# Tuning a minibinder against a PVC group glycosidase

The target is a glycosidase from the PVC group of bacteria, possibly a single domain of the enzyme: MKLDFASLTSLEPALLRRCPENPILTTEDIPYSCKRVYNPAATRLNGRYALVIRVDSHEGEQMLGLALSDDGIHFTVEPEPILRPDASECGHLNDPRITMIDGEYILTYCSDPQEDNLREEGIFLCIARSRDLRHWERIYRSLPDNRNAVVFPEKINGKFARLERPFRRAYRPENGYDIWFSDSPDLEYWGNHHLVLSYLDVAWGSHKIGPAAPPIKTGAGWLTFFHGAFVPEECTADGWKIWPPEGGKVYCAGLMLLDLQKPWLIRARCPFPVLTPRMEYELDPRYRPNVVFPCGIIPEPDGSVKIYYGASDICIAMATAHIDQLVEYCLTHSTDSLKQ

The starting design is a 94-residue minibinder: MTFEEFYKKNVLDNFDNLQTENFYKHLKELYDLYEKSPEVRKKYSAEKFLKLVVIFMGRGFVFFNDKYDRGELTKEELAEALKKVADRVAKRVF

The site mixes aromatic and other nonpolar side chains, including the target's Leu143, Tyr171, Trp180 and Tyr189, with charged ones such as Asp145 and Glu164. The binder lays helix 4 across this surface, while helix 1 and the following loop meet the target's stretch from Tyr189 to His194. Throughout, residues numbered above 100 belong to the target and the rest to the binder.

Each mutant is built on, and compared with, the working design, meaning the best one so far. Every structure and binding outcome here is computed, and none has been measured.

## Ile55→Lys and Arg88→Asp

With Ile55→Lys and Arg88→Asp together, computed binding goes down sharply. Ile55 in helix 4 originally rests on the target's Tyr189, while Arg88 in helix 5 only grazes the region around Arg169. The mutant cannot be placed reliably on the target, so there are no new contacts to read. Burying a charge at position 55 may be costly, but neither mutation is tested alone.

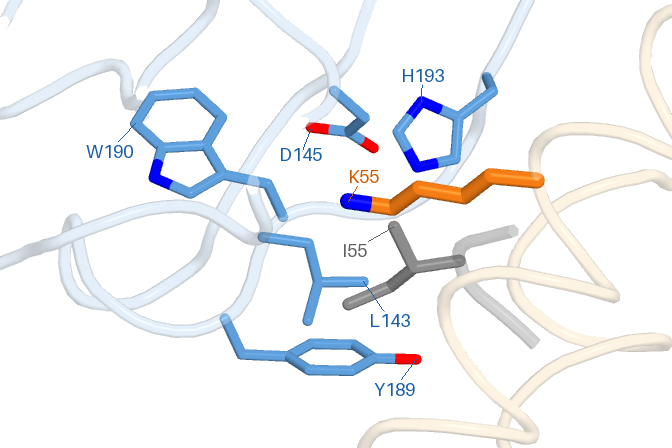
Ile55→Lys, with the old side chain in gray, the new one in orange, and target residues including Tyr189 and Trp190 in blue. Each close-up shows one of several predicted models, with close polar atoms joined by dashes; only those that persist from model to model count as bonds in the text.

## Asn14→Phe and Tyr44→Trp

Pairing Asn14→Phe with Tyr44→Trp leaves computed binding about level, and the working design stands. In helix 1, Phe14 gives up a backbone hydrogen bond to the target's Lys159, leans on Tyr189 and His193, and pairs its backbone with those of Asn192 and His193. The binder shifts, however, and its Asn10 and Phe15 lose Tyr189, perhaps cancelling the gain. Loop position 44 has no lasting target contact either way.

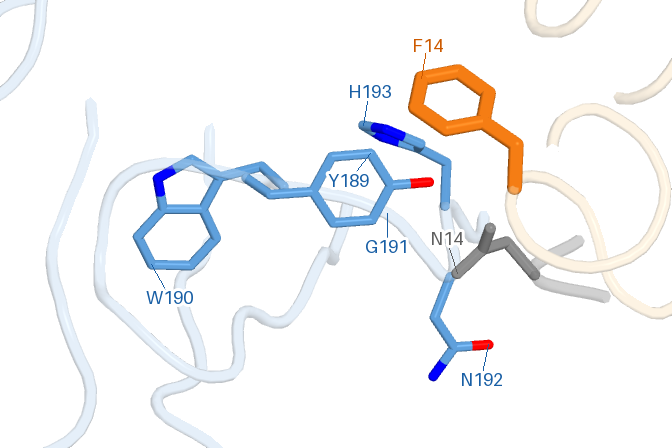
Asn14→Phe beside target residues Tyr189 through His193, with the old binder overlaid on the new pose.

## Arg92→Leu

Arg92→Leu makes a far better predicted binder and enters the working design. The arginine in helix 5 hardly reaches the target's Pro144, whereas leucine settles against it, plausibly because a nonpolar side chain suits the proline ring. Other binder residues gain too: Val93 meets Leu143, Phe56 meets Ala170, and the backbone of Ile55 hydrogen-bonds to His193.

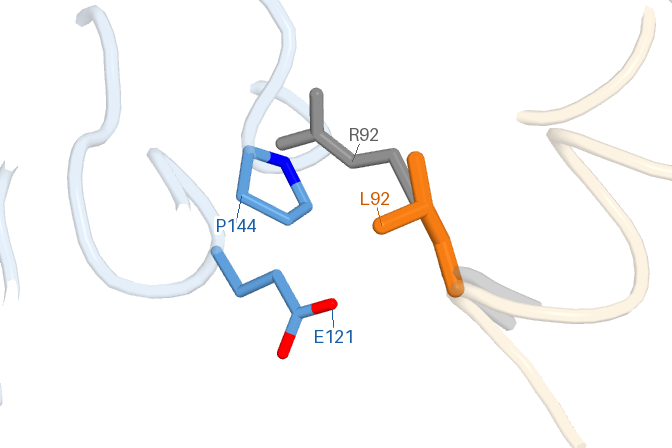
Arg92→Leu near the target's Glu121 and Pro144, with the old binder overlaid on the new pose.

## Lys51→His

Lys51→His is predicted to be very harmful. This helix 4 position still touches the target's Tyr189, and histidine adds a hydrogen bond to the backbone of Trp190. But the binder's Ile55 trades Tyr189 for His193, and Leu92 leaves Pro144. The new bond apparently cannot pay for disturbed packing elsewhere.

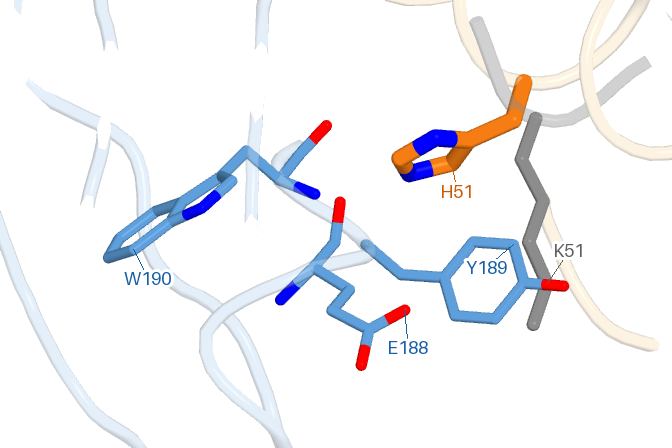
Lys51→His with the target's Glu188, Tyr189 and Trp190.

## Arg59→Leu

Computed binding goes down steeply with Arg59→Leu. From helix 4, arginine forms salt bridges with the target's Asp145 and Glu164, although it also sits near the positive Arg162. Leucine keeps the contacts with Pro166, Trp180 and His193 and adds Tyr171. The salt bridges vanish, as does the backbone hydrogen bond from the binder's Ile55, and leucine seems to offer too little in return.

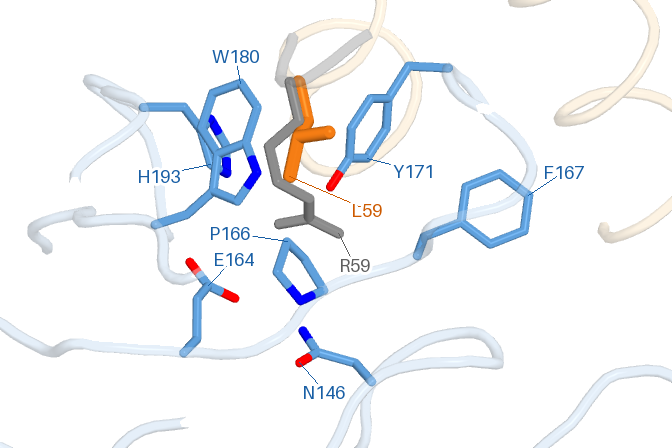
Arg59→Leu among target residues including Glu164, Pro166, Tyr171 and Trp180.

## Arg59→Pro

Arg59→Pro is superior by the score and is carried forward. Proline also sacrifices the salt bridges and the Ile55 hydrogen bond while staying against the target's Pro166, Trp180 and His193, so those polar links are not essential. Its compact ring may fit better than leucine, or favorably reshape the helix, but the contacts alone do not explain the difference.

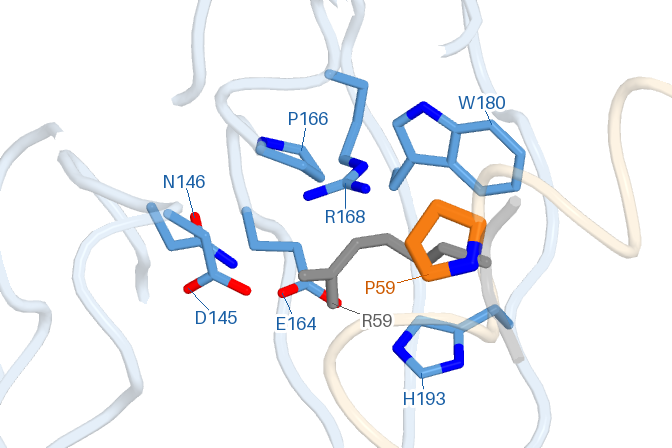
Arg59→Pro among target residues including Asp145, Glu164, Pro166 and Trp180.

## Asn14→Tyr and Phe15→Asn

When Asn14→Tyr is combined with Phe15→Asn, computed binding goes up, and both join the working design. Asn14 only brushes the target's Lys159. Tyrosine lies against Lys159, Pro185 and Tyr189, hydrogen-bonds to Asp183 and the backbone of Ser184, and bonds to Asn192 through its own backbone.

In the adjoining loop, Phe15 rests on Tyr189, Gly191 and Asn192. Asparagine keeps Gly191 and hydrogen-bonds to the other two. The binder's Lys43 also gains a salt bridge with Glu115. Polar groups seem to suit this target loop's exposed backbone, though the credit belongs to the pair.

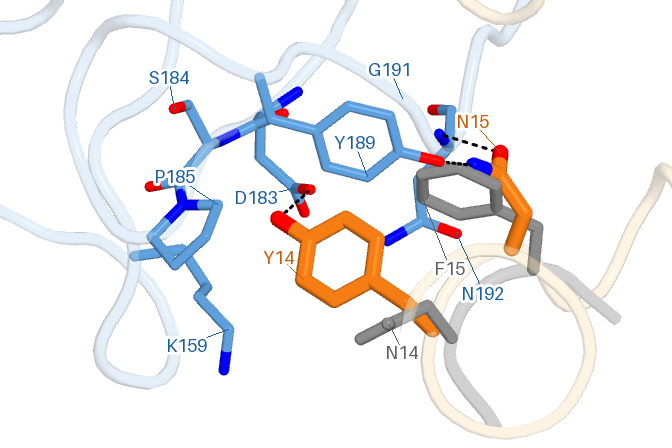
Asn14→Tyr and Phe15→Asn with target residues including Lys159, Asp183, Tyr189 and Asn192.

## Phe56→Ala and Arg88→Tyr

Together, Phe56→Ala and Arg88→Tyr are predicted to be harmless, but bring no gain and are not kept. Alanine in helix 4 largely surrenders the ring's packing against the target's Leu143, Phe167 and Ala170. Tyr88 stays on Arg169 and Ala170, losing both a salt bridge to Glu121 and a like-charge encounter with Arg169, changes that may offset each other.

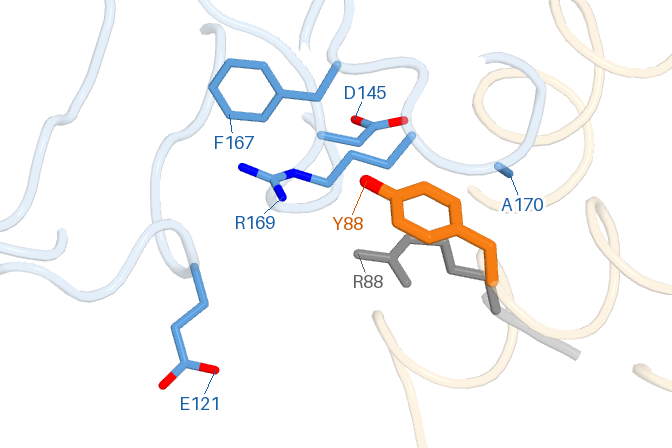
Arg88→Tyr near target residues including Glu121, Arg169 and Ala170.

## Phe56→Tyr

Phe56→Tyr is about equal by the score, so phenylalanine stays. Both rings touch the target's Leu143, Phe167 and Ala170, and the added hydroxyl finds no hydrogen-bond partner on the target.

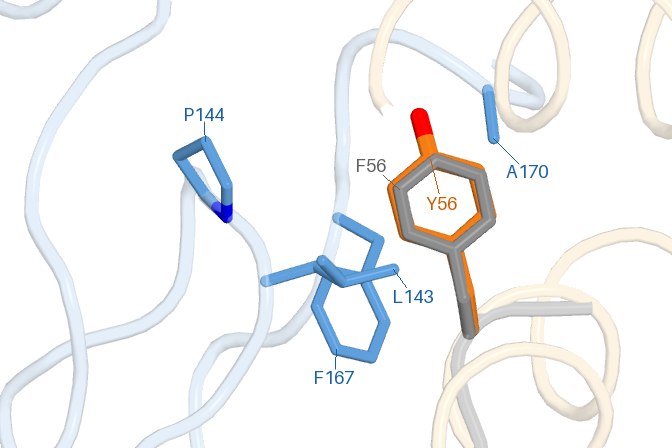
Phe56→Tyr with the target's Leu143, Pro144, Phe167 and Ala170.

## Phe63→Gln

Phe63→Gln yields a poorer predicted binder. The helix 4 phenylalanine spans the target's Tyr171, Arg172 and Trp180, while glutamine retains only Tyr171. A flexible polar side chain probably covers this aromatic patch less well than a flat ring.

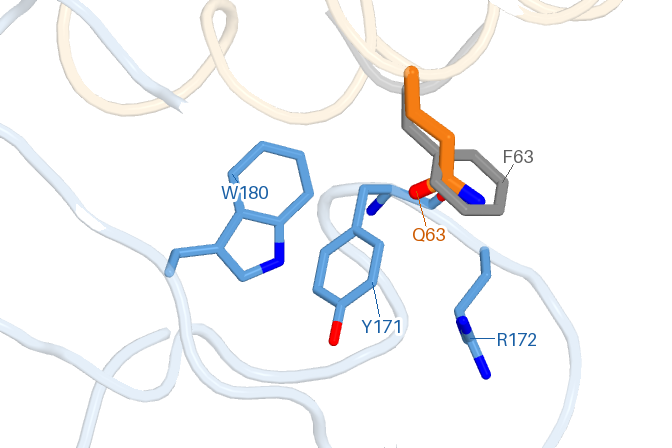
Phe63→Gln with the target's Tyr171, Arg172 and Trp180.

## Pro59→Leu and Arg88→Trp

The mutant carrying Pro59→Leu and Arg88→Trp is inferior by the score. Leucine exchanges proline's contact with the target's Phe167 for Tyr171. Tryptophan remains on Arg169 and Ala170 but cannot form the Glu121 salt bridge. Either could contribute, although the result agrees with leucine's earlier showing at position 59.

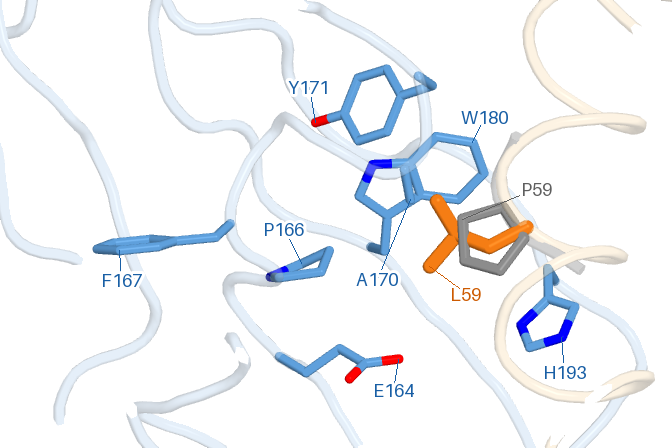
Pro59→Leu among target residues including Pro166, Phe167, Tyr171 and Trp180.

## Leu92→Ile

Computed binding holds about steady with Leu92→Ile, and leucine is retained. Isoleucine loses the target's Leu118 but keeps Glu121 and Pro144, suggesting that covering Pro144 matters more than where the side chain branches.

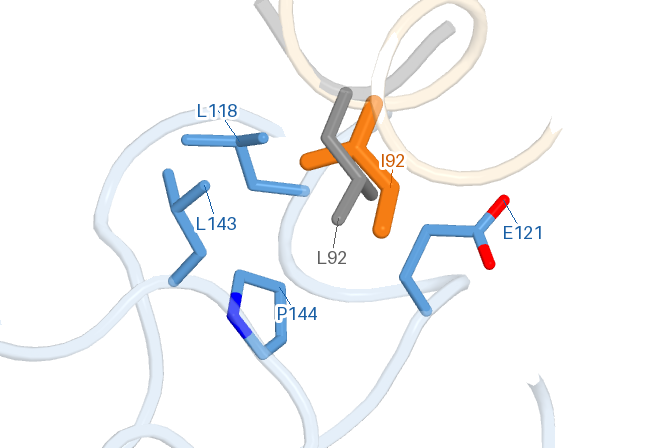
Leu92→Ile with the target's Leu118, Glu121, Leu143 and Pro144.

## Ile55→Leu

Ile55→Leu is predicted to be harmful. In the working design, isoleucine nestles among the target's Tyr140, Phe167, Tyr189 and Trp190. Leucine loses Phe167 and Tyr189, and the binder's Tyr14 drops its backbone bond to Asn192. Since the two side chains match in size and are both nonpolar, shape is the likely issue.

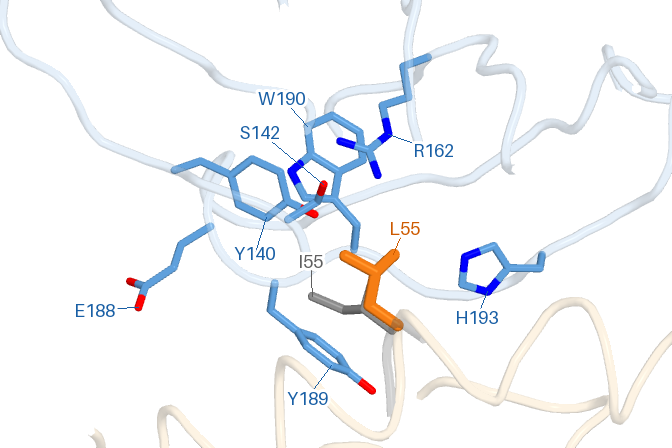
Ile55→Leu among target residues including Tyr140, Tyr189 and Trp190.

## Asn17→Ser

Asn17→Ser makes little difference to computed binding and is not adopted. The loop asparagine hydrogen-bonds to the backbone of the target's His193, whereas serine makes no persistent contact. That bond appears dispensable.

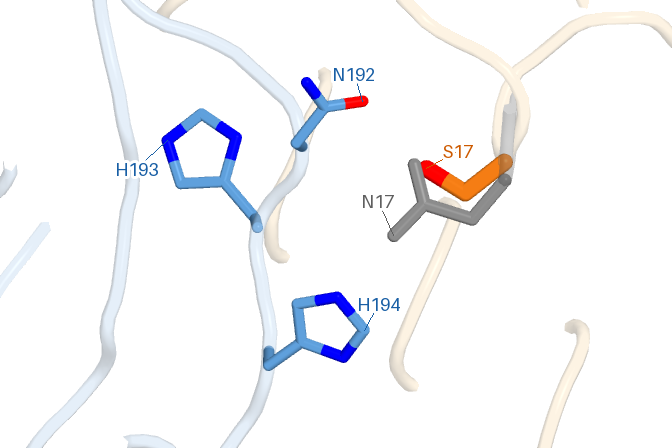
Asn17→Ser beside the target's Asn192, His193 and His194.

## Phe56→Ser

Phe56→Ser gives a comparable predicted binder, leaving the working design unchanged. Serine replaces packing against the target's Leu143, Phe167 and Ala170 with a hydrogen bond to Asp145. The binder's Ile55 and Pro59 also lose Phe167, while Leu52 gains Ser142 and Leu92 gains Asp145. This mixed surface seems to accept either a ring or a small polar group.

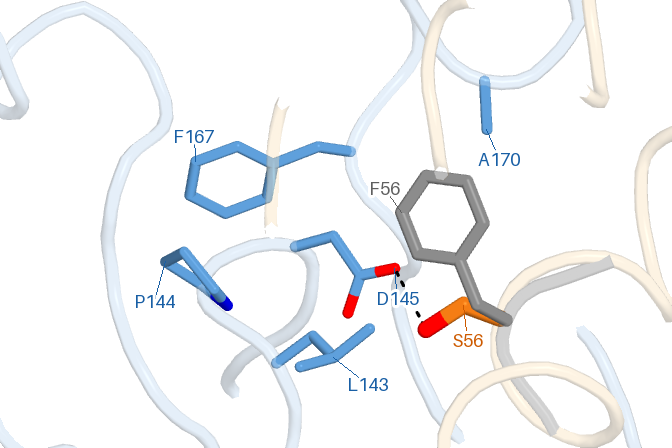
Phe56→Ser near target residues including Leu143, Asp145 and Phe167.

## Leu52→His and Ile55→Tyr

Combining Leu52→His with Ile55→Tyr produces a far poorer predicted binder. Position 52 in helix 4 still touches the target's Leu143. Tyr55 hydrogen-bonds to Asn146, Arg162 and Glu164 but abandons Tyr140 and Tyr189, and the binder's Pro59 comes off Pro166. Tyrosine may be too bulky, or histidine too polar beside Leu143; this mutant cannot separate the two.

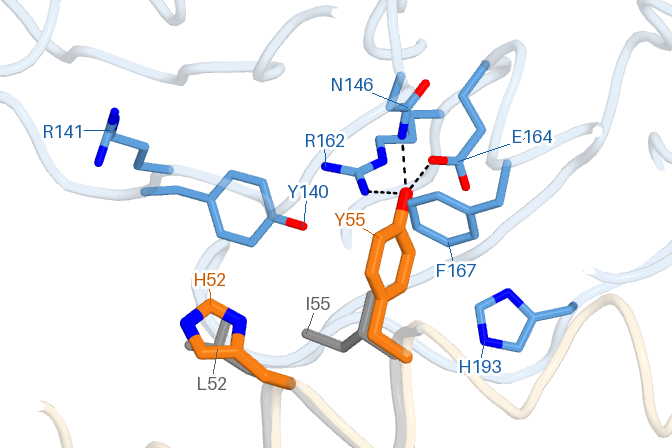
Leu52→His and Ile55→Tyr with target residues including Tyr140, Asn146, Arg162 and Glu164.

## The final design

The best design carries Asn14→Tyr, Phe15→Asn, Arg59→Pro and Arg92→Leu. It is a far better predicted binder than the start, and its interface is modelled with confidence.

Its sequence is: MTFEEFYKKNVLDYNDNLQTENFYKHLKELYDLYEKSPEVRKKYSAEKFLKLVVIFMGPGFVFFNDKYDRGELTKEELAEALKKVADRVAKLVF

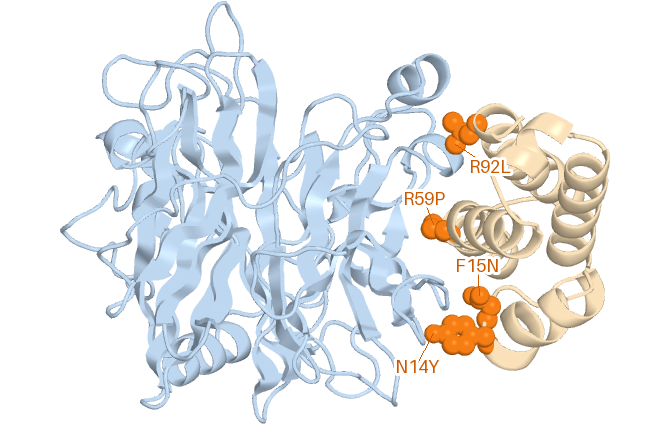
The final complex, with the target in pale blue, the binder in pale orange, and side chains that differ from the start as orange spheres.

## What this target wants

The predictions favor a closely fitted nonpolar face on binder helix 4: isoleucine at 55 among the target's aromatic rings, proline at 59 against Pro166 and Trp180, and phenylalanine at 63 across Tyr171 and Trp180. On the flanks, they favor leucine or isoleucine at 92 over the target's Pro144, and the Tyr14 and Asn15 pair hydrogen-bonding along the stretch from Asp183 to Asn192. Binder position 56 tolerates both rings and small residues, and position 17 can spare its hydrogen bond.

They disfavor histidine in place of Lys51, leucine at 55 or 59, and glutamine at 63. Lysine and tyrosine at 55 are also suspect, though each appears only alongside another mutation. Above all, the predictions argue for preserving the packing around Ile55 and the target's Tyr189, even when a replacement offers new hydrogen bonds.